The target is diphthamide biosynthesis protein 3, a small eukaryotic protein that helps build a modified histidine on elongation factor 2. Its site is an acidic stretch near the N-terminus, bordered by strand and loop residues with less polar surfaces.

Target sequence: MSYDEVEIEDMQWNEDLKAFTYSCPCGDLFQITLEELKAGEDIAHCPSCTLYISVIYDPADFQDTEPKPPDIVPPMEPPTAVA

Starting binder, a 94-residue minibinder: SNREKRAKFRKYRPMIRALVEKYAPEIFGRISSRRAAARVFANRVARELARRVPKADLDIARSVTNTQVMKKNISPSLKMLIVADTRRAFAAAQ

Structure prediction before any mutation:
């Protein structure tokens, strides 16, 4: 019963909740926490009703693992064995 | 991919914001019935966007439309009706 898809830039950050929020038509706020986003969750639930939204975001934005590029590095960087 | 989907949200947002700003006062200011206002608004926006947006992108256009509606200073019950009616109207346009 997904109510809609919402891109994360249209949500508002709430520091007290550590969550992105978005207006629910019931009058409350859909919420998805930073921890949920880091875990790969993409559903924000309303605490007051049964509605939920799909949150559209890049998982890499919340997988802050290394400063440098993991995807083009692997087979060619350590030991240069390919040469 | 979410990256491609996000790029399309950003692409269509300004045009759809303009459409919502154009139609919302005209329709919500003239039609007192919330059900009728929601239906007229959803049909009008879906028809216009079906002419401007590729069919493959109409689901994104619907979601962007709803995002702009949720920002309007209108009652929660009207917001709920509009989102339901845009789902129907955009599905019919595909």
């Amino acid at each position: 019963m997904s109510y809609d898809e919402v891109e994360i830039e249209d949500m508002q950050w709430n520091e007290d909740l550590k969550a992105f929020t978005y207006s629910c038509p019931c009058g409350d706020l859909f919420q998805i926490t930073l921890e949920e986003l880091k875990a790969g969750e993409d559903i924000a639930h309303c605490p007051s009703c049964t509605l939920y939204i799909s949150v559209i975001y890049d998982p890499a934005d919340f997988q802050d693992t290394e400063p440098k590029p993991p995807d083009i590095v692997p087979p060619m960087e350590p030991p240069t064995a390919v040469a | 991919s979410n990256r491609e989907k996000r790029a399309k949200f950003r692409k269509y947002r300004p045009m759809i914001r303009a459409l919502v700003e154009k139609y919302a006062p005209e329709i919500f200011g003239r039609i007192s019935s919330r059900r009728a206002a929601a239906r007229v608004f959803a049909n009008r926006v879906a028809r216009e966007l079906a002419r401007r947006v590729p069919k493959a992108d109409l689901d994104i256009a619907r979601s962007v439309t709803n995002t702009q509606v949720m920002k309007k200073n209108i009652s929660p019950s009207l917001k709920m009706l509009i989102v339901a009616d845009t789902r129907r109207a955009f599905a019919a346009a595909q």

The site runs from target Tyr3 to Asp10, flanked by Tyr22 to Pro25 and Ile56 to Pro59. The binder meets it with helices 1, 3 and 4. All structures and outcomes here come from computation, with nothing measured. Each mutant is built on, and compared with, the current lead, which at first is the starting binder. Mutations are always in the binder.

## Position 9

Mutating phenylalanine 9 to tyrosine, in helix 1, is a wash for predicted binding. The ring still lies against target Glu7 and Ile56 and gains a hydrogen bond to Glu5, while binder Met70 loses touch with target Cys24 and Pro25. These changes may cancel, and the lead stays.

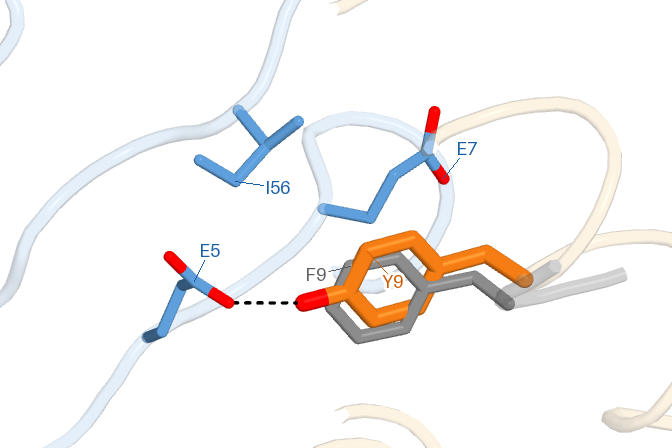
Phenylalanine 9 to tyrosine beside target Glu5, Glu7 and Ile56, with the old side chain gray, the new one orange and target residues blue. These views use one predicted model apiece and draw its polar contacts as dashes; the text counts only contacts that most of the models share.

## Positions 2, 13, 32 and 56

This mutant combines asparagine 2 to tryptophan, arginine 13 to lysine, serine 32 to lysine and alanine 56 to glutamate. It is predicted to bind better and becomes the current lead.

At the start of helix 1, Trp2 trades a hydrogen bond to the target's Tyr57 backbone for broad packing over Tyr57, Asp58 and Pro59. Binder Lys13 keeps the salt bridges to target Glu7 and Asp10 and adds Glu9, while binder Arg6 loses several contacts. Binder positions 32 and 56 make no lasting contact. Trp2 and Lys13 are plausible contributors, but neither is tested alone.

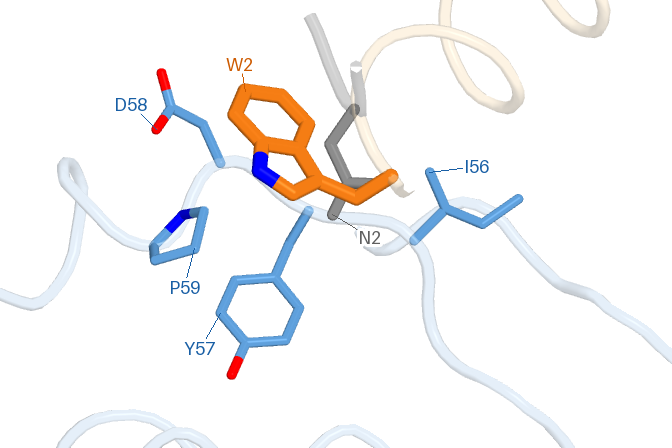
Asparagine 2 to tryptophan beside target Ile56, Tyr57, Asp58 and Pro59.

## Position 87

Arginine 87 to glutamate, in helix 4, brings a loss of predicted affinity. Arginine rests on target Tyr3 and hydrogen bonds to its backbone. Glutamate does neither, and its charge probably suits this acidic target poorly.

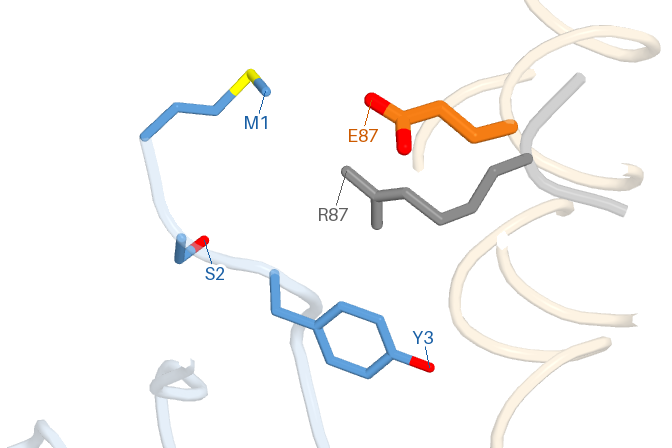
Arginine 87 to glutamate near target Met1, Ser2 and Tyr3.

## Position 9

With phenylalanine 9 to glycine, predicted binding is greatly diminished, and no reliable complex emerges. The lead's ring covers target Glu5, Glu7 and Ile56. Glycine offers nothing to fill that space and may also loosen helix 1.

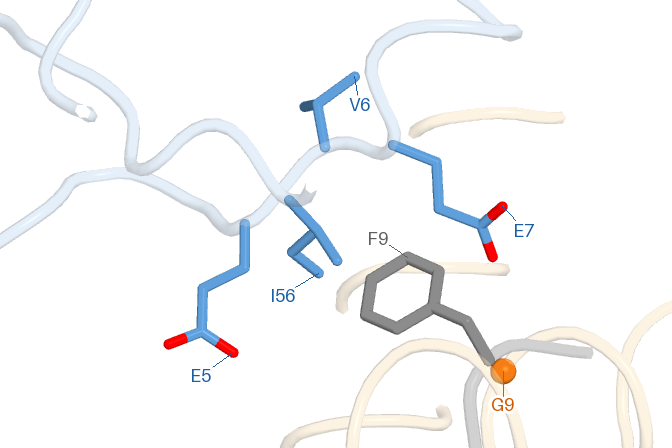
Phenylalanine 9 to glycine beside target Glu5, Val6, Glu7 and Ile56.

## Positions 5, 6, 10 and 71

Together, lysine 5 to arginine, arginine 6 to leucine, arginine 10 to glutamate and lysine 71 to asparagine sharply weaken predicted binding, leaving the binder's placement uncertain. In the lead, Lys5 pairs with target Glu5, Arg10 with Glu7 and Glu9, and Lys71 with Asp10, while Arg6 only grazes the site. Losing so much positive charge is a likely cause, though no single mutation can be blamed.

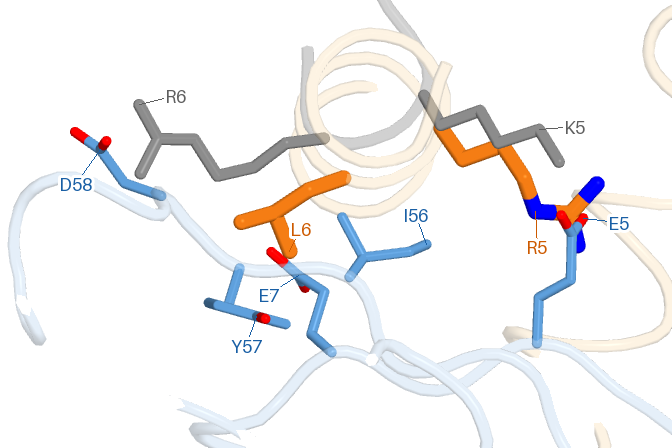
Lysine 5 to arginine and arginine 6 to leucine, overlaid on the earlier pose near target Glu5, Glu7 and Ile56.

## Position 66

Asparagine 66 to aspartate, in helix 3, is a large predicted loss, with no dependable binding mode. The asparagine amide hydrogen bonds to target Asp4. Aspartate has nearly the same shape but would set one carboxylate against another, suggesting repulsion.

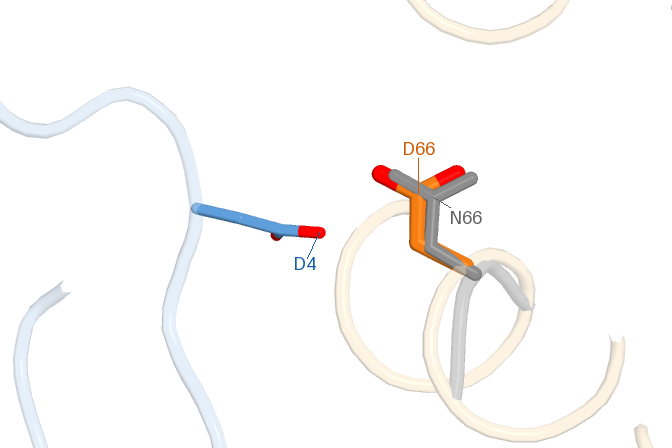
Asparagine 66 to aspartate, overlaid on the earlier pose beside target Asp4.

## Position 5

The lysine 5 to arginine mutant is expected to bind about as well as the current lead, which stays. Either side chain forms a salt bridge with target Glu5 and lies along Ile56. This mutation alone therefore does not account for the loss in the earlier combination.

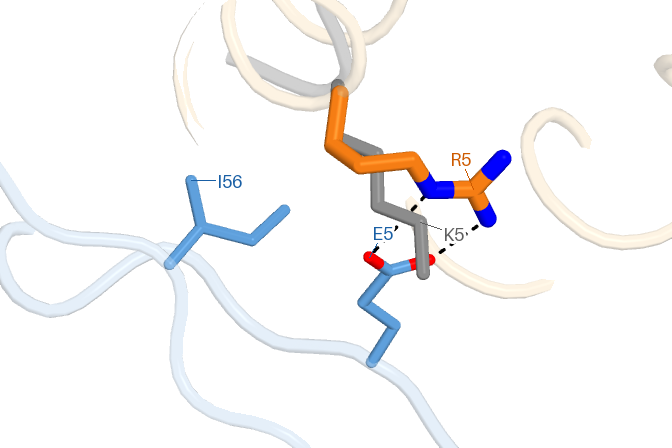
Lysine 5 to arginine beside target Glu5 and Ile56.

## Positions 6, 62, 71 and 80

Combining arginine 6 to tryptophan, arginine 62 to methionine, lysine 71 to arginine and methionine 80 to leucine gives a steep fall in predicted affinity and no trustworthy pose. Methionine cannot replace the salt bridge from binder Arg62 to target Asp4, and tryptophan may crowd a spot that Arg6 only brushes. The other mutations are conservative but alter side chains touching target Asp10 and Pro25. Their separate effects are unknown.

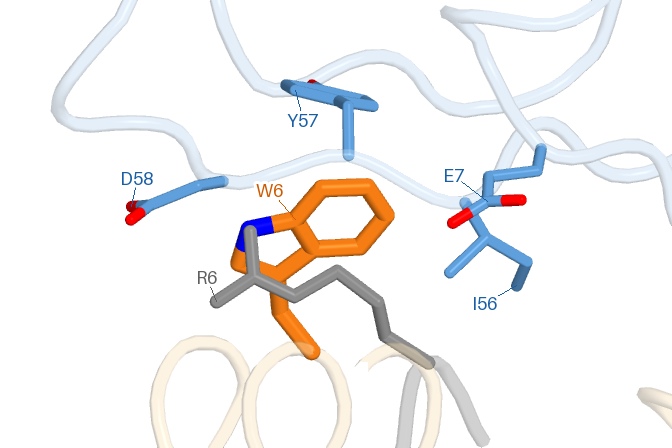
Arginine 6 to tryptophan near target Glu7, Ile56, Tyr57 and Asp58.

## Position 10

Under arginine 10 to leucine, predicted binding is much diminished and the complex cannot be placed reliably. The helix 1 arginine bridges target Glu7 and Glu9. A short hydrocarbon cannot pair with either, which probably contributes to the drop.

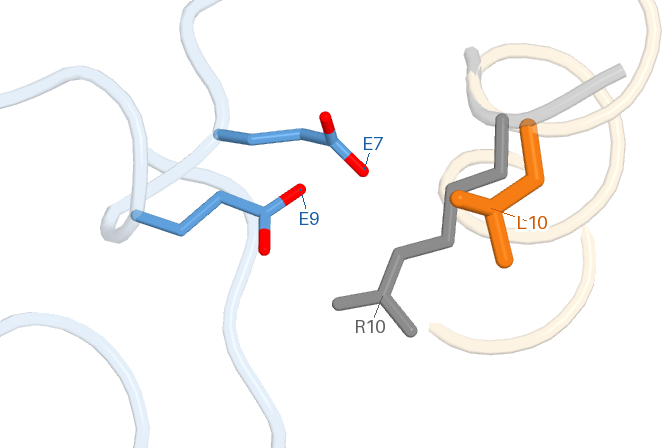
Arginine 10 to leucine beside target Glu7 and Glu9.

## Position 13

Changing lysine 13 to aspartate severely weakens modelled binding, again without a credible pose. Lysine sits among target Glu7, Glu9 and Asp10, forming salt bridges with each. Reversing its charge presumably turns attraction into repulsion.

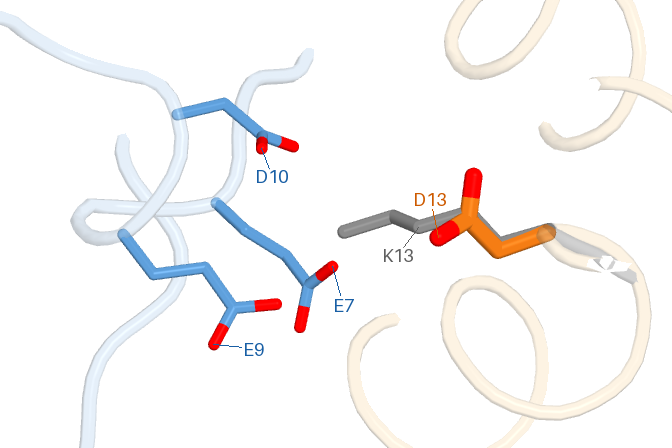
Lysine 13 to aspartate, overlaid on the earlier pose near target Glu7, Glu9 and Asp10.

## Position 80

Methionine 80 to arginine, in helix 4, is a predicted loss. Methionine leans on target Pro25, whereas arginine finds no stable partner and the binder docks differently. Positive charge seems a poor match for this nonpolar spot, even on an acidic target.

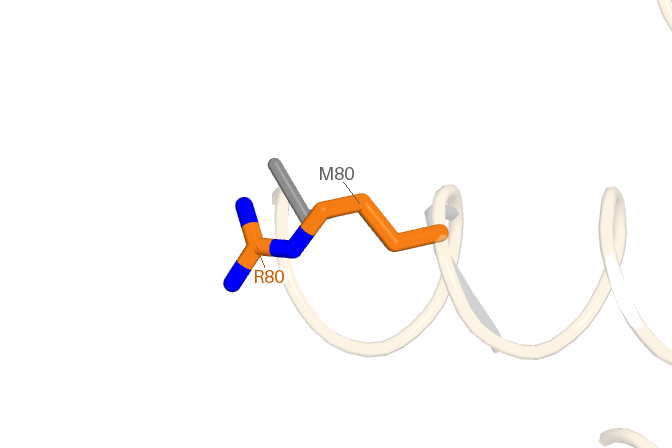
Methionine 80 to arginine, with the old binder overlaid on the new pose and no target residue close enough to draw.

## Position 10

Next to the current lead, the arginine 10 to isoleucine mutant is predicted to bind worse. The salt bridges to target Glu7 and Glu9 disappear, and nearby binder Lys13 also lets go of Glu9 and Asp10. Arg10 may thus help hold its neighbour in place. The contacts do not explain why isoleucine costs less than leucine.

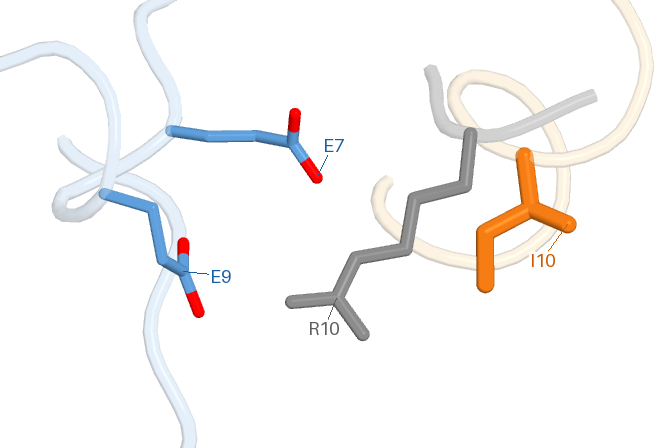
Arginine 10 to isoleucine beside target Glu7 and Glu9.

## Position 80

Methionine 80 to tryptophan leaves predicted affinity about level, so the lead is unchanged. The indole keeps the contact with target Pro25 and spreads onto Ser23 and Cys24. This position apparently accepts a larger nonpolar group without rewarding the extra coverage.

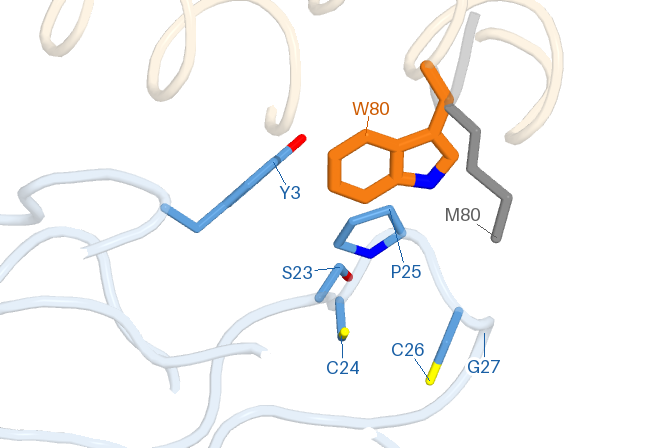
Methionine 80 to tryptophan beside target Ser23, Cys24 and Pro25.

## Position 63

With serine 63 to alanine, in helix 3, predicted binding is diminished. Alanine still touches target Glu5 but cannot make serine's hydrogen bond to Asp4. Since the two differ only by a hydroxyl, that bond probably matters.

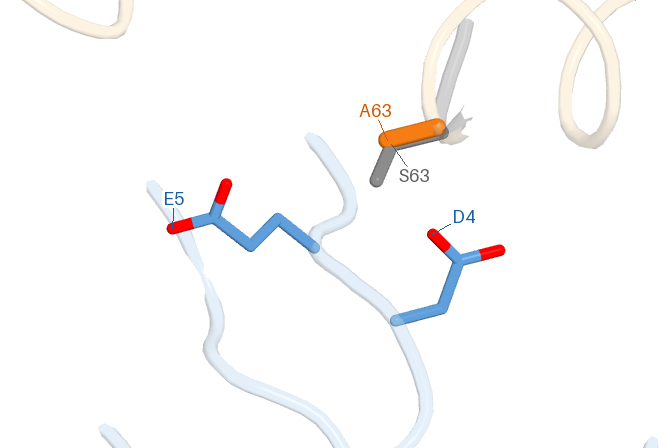
Serine 63 to alanine beside target Asp4 and Glu5.

## Position 87

Arginine 87 to phenylalanine greatly strengthens predicted binding, and this mutant becomes the current lead. The hydrogen bond to the target's Tyr3 backbone goes, and the ring settles against Tyr3 and Asp4. A flat aromatic face seems to suit the tyrosine better than a flexible charged chain.

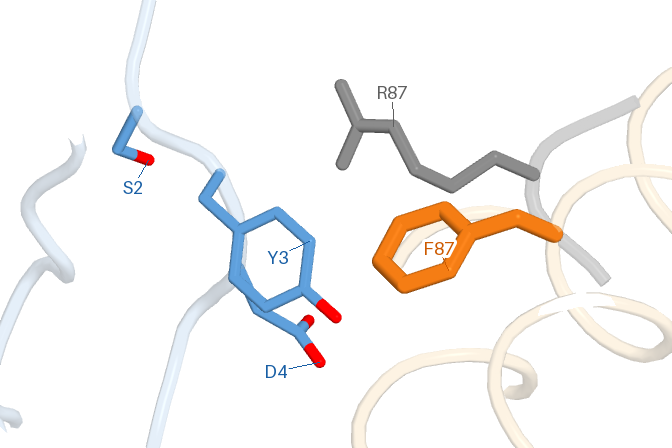
Arginine 87 to phenylalanine beside target Ser2, Tyr3 and Asp4.

## Positions 9, 62, 70 and 87

The outcome for phenylalanine 9 to arginine, arginine 62 to tyrosine, methionine 70 to histidine and phenylalanine 87 to tryptophan together is a large predicted loss. The binder shifts on the target. Its Arg9 gains polar contacts with target Glu5 and Glu7, and its His70 hydrogen bonds to target Ser23. However, Tyr62 gives up the salt bridge to target Asp4, and Trp87 only skims target Tyr3 and Asp4. Those losses may outweigh the additions, but this mutant cannot separate them.

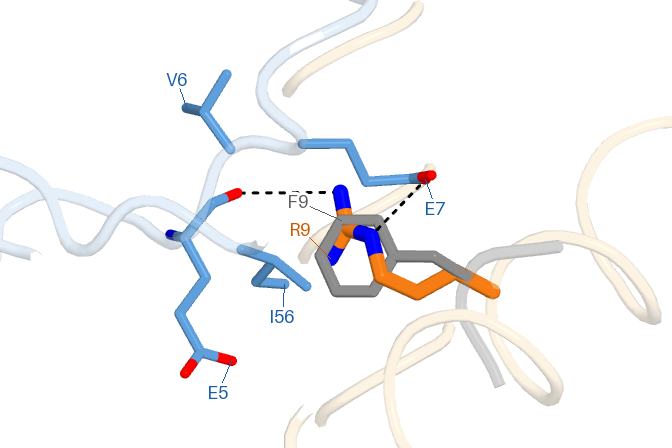
Phenylalanine 9 to arginine beside target Glu5, Val6, Glu7 and Ile56.

## Position 87

The phenylalanine 87 to leucine mutant is predicted to bind far worse. Leucine keeps no hold on target Tyr3 or Asp4, and new contacts from binder Arg62 and Ser63 do not compensate. Hydrophobicity alone appears insufficient here, so the phenyl ring's reach and shape probably count.

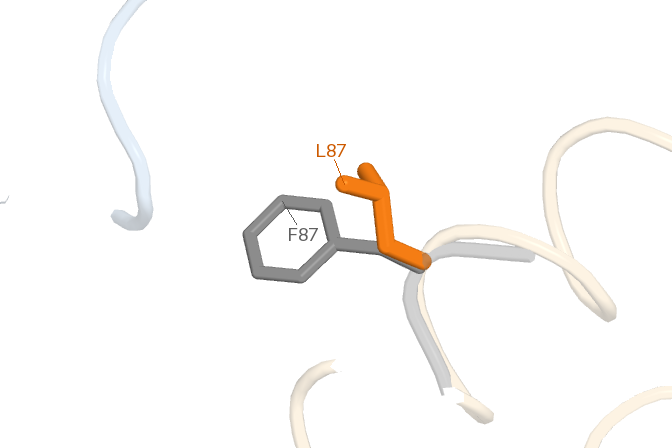
Phenylalanine 87 to leucine, with the old binder overlaid on the new pose and no target residue close enough to draw.

## Position 13

Lysine 13 to glutamine causes a large drop in predicted affinity, with no convincing docked structure. Glutamine could hydrogen bond to target Glu7, Glu9 or Asp10 but cannot form salt bridges. Taken with the aspartate mutant, this suggests the position needs a positive charge, beyond simply avoiding a negative one.

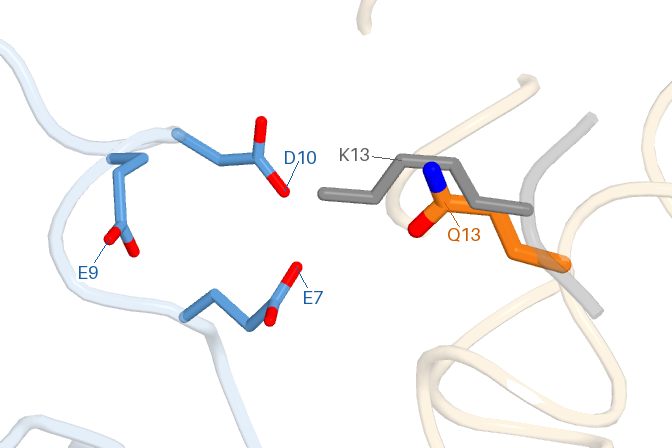
Lysine 13 to glutamine near target Glu7, Glu9 and Asp10.

## Position 9

With phenylalanine 9 to arginine alone, predicted binding is enhanced, giving a new lead. Arginine still lies against target Glu7 and Ile56, and adds a salt bridge to Glu7 and a hydrogen bond to the Glu5 backbone. Binder Ser63 also reaches that backbone. The gain comes despite lost contacts from binder Arg6, Lys13 and Asn66 to target Ile56, Asp10 and Asp4, respectively.

Arginine seems to supply both bulk and a matching charge. The earlier combination containing it therefore probably suffered from its other mutations.

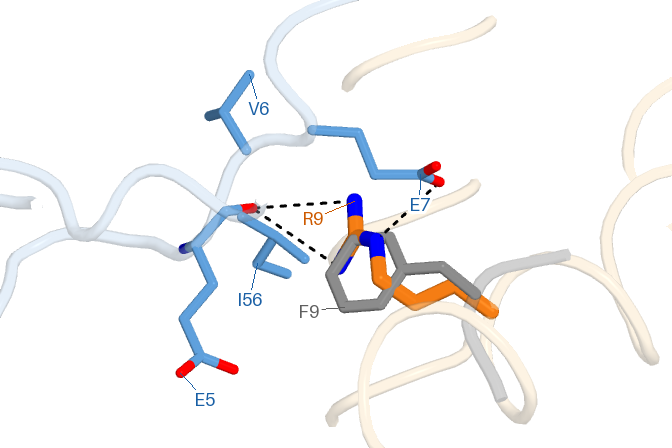
Phenylalanine 9 to arginine beside target Glu5, Val6, Glu7 and Ile56.

## What the target wants

The best design carries Trp2, Arg9, Lys13, Lys32, Glu56 and Phe87. It is predicted to bind far better than the starting binder, with a confidently modelled interface.

Final binder: SWREKRAKRRKYKPMIRALVEKYAPEIFGRIKSRRAAARVFANRVARELARRVPKEDLDIARSVTNTQVMKKNISPSLKMLIVADTFRAFAAAQ

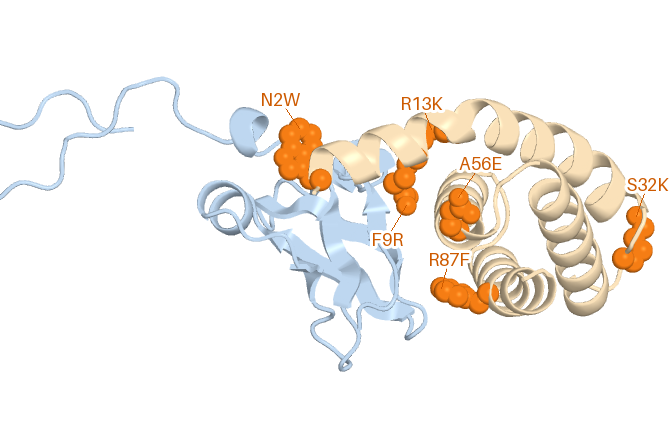
The final complex, with the target pale blue, the binder pale orange and side chains that differ from the start as orange spheres.

The predictions favor long, positive side chains on helix 1, facing target Glu5, Glu7 and Glu9: lysine or arginine at binder position 5, with Arg9, Arg10 and Lys13. On helix 3, they favor the Ser63 hydroxyl beside target Asp4. Binder Arg62 and Lys71 pair with target Asp4 and Asp10, though neither is tested alone.

Around these charges, the favored binder residues are phenylalanine at 87 against target Tyr3, and methionine or tryptophan at 80 against Pro25. Binder Trp2 covers target Tyr57 to Pro59, but its own contribution is unproven.

The changes to avoid, going by the predictions, are acids at binder positions 13, 66 and 87, neutral replacements at 10 and 13, glycine at 9, alanine at 63, arginine at 80 and leucine at 87.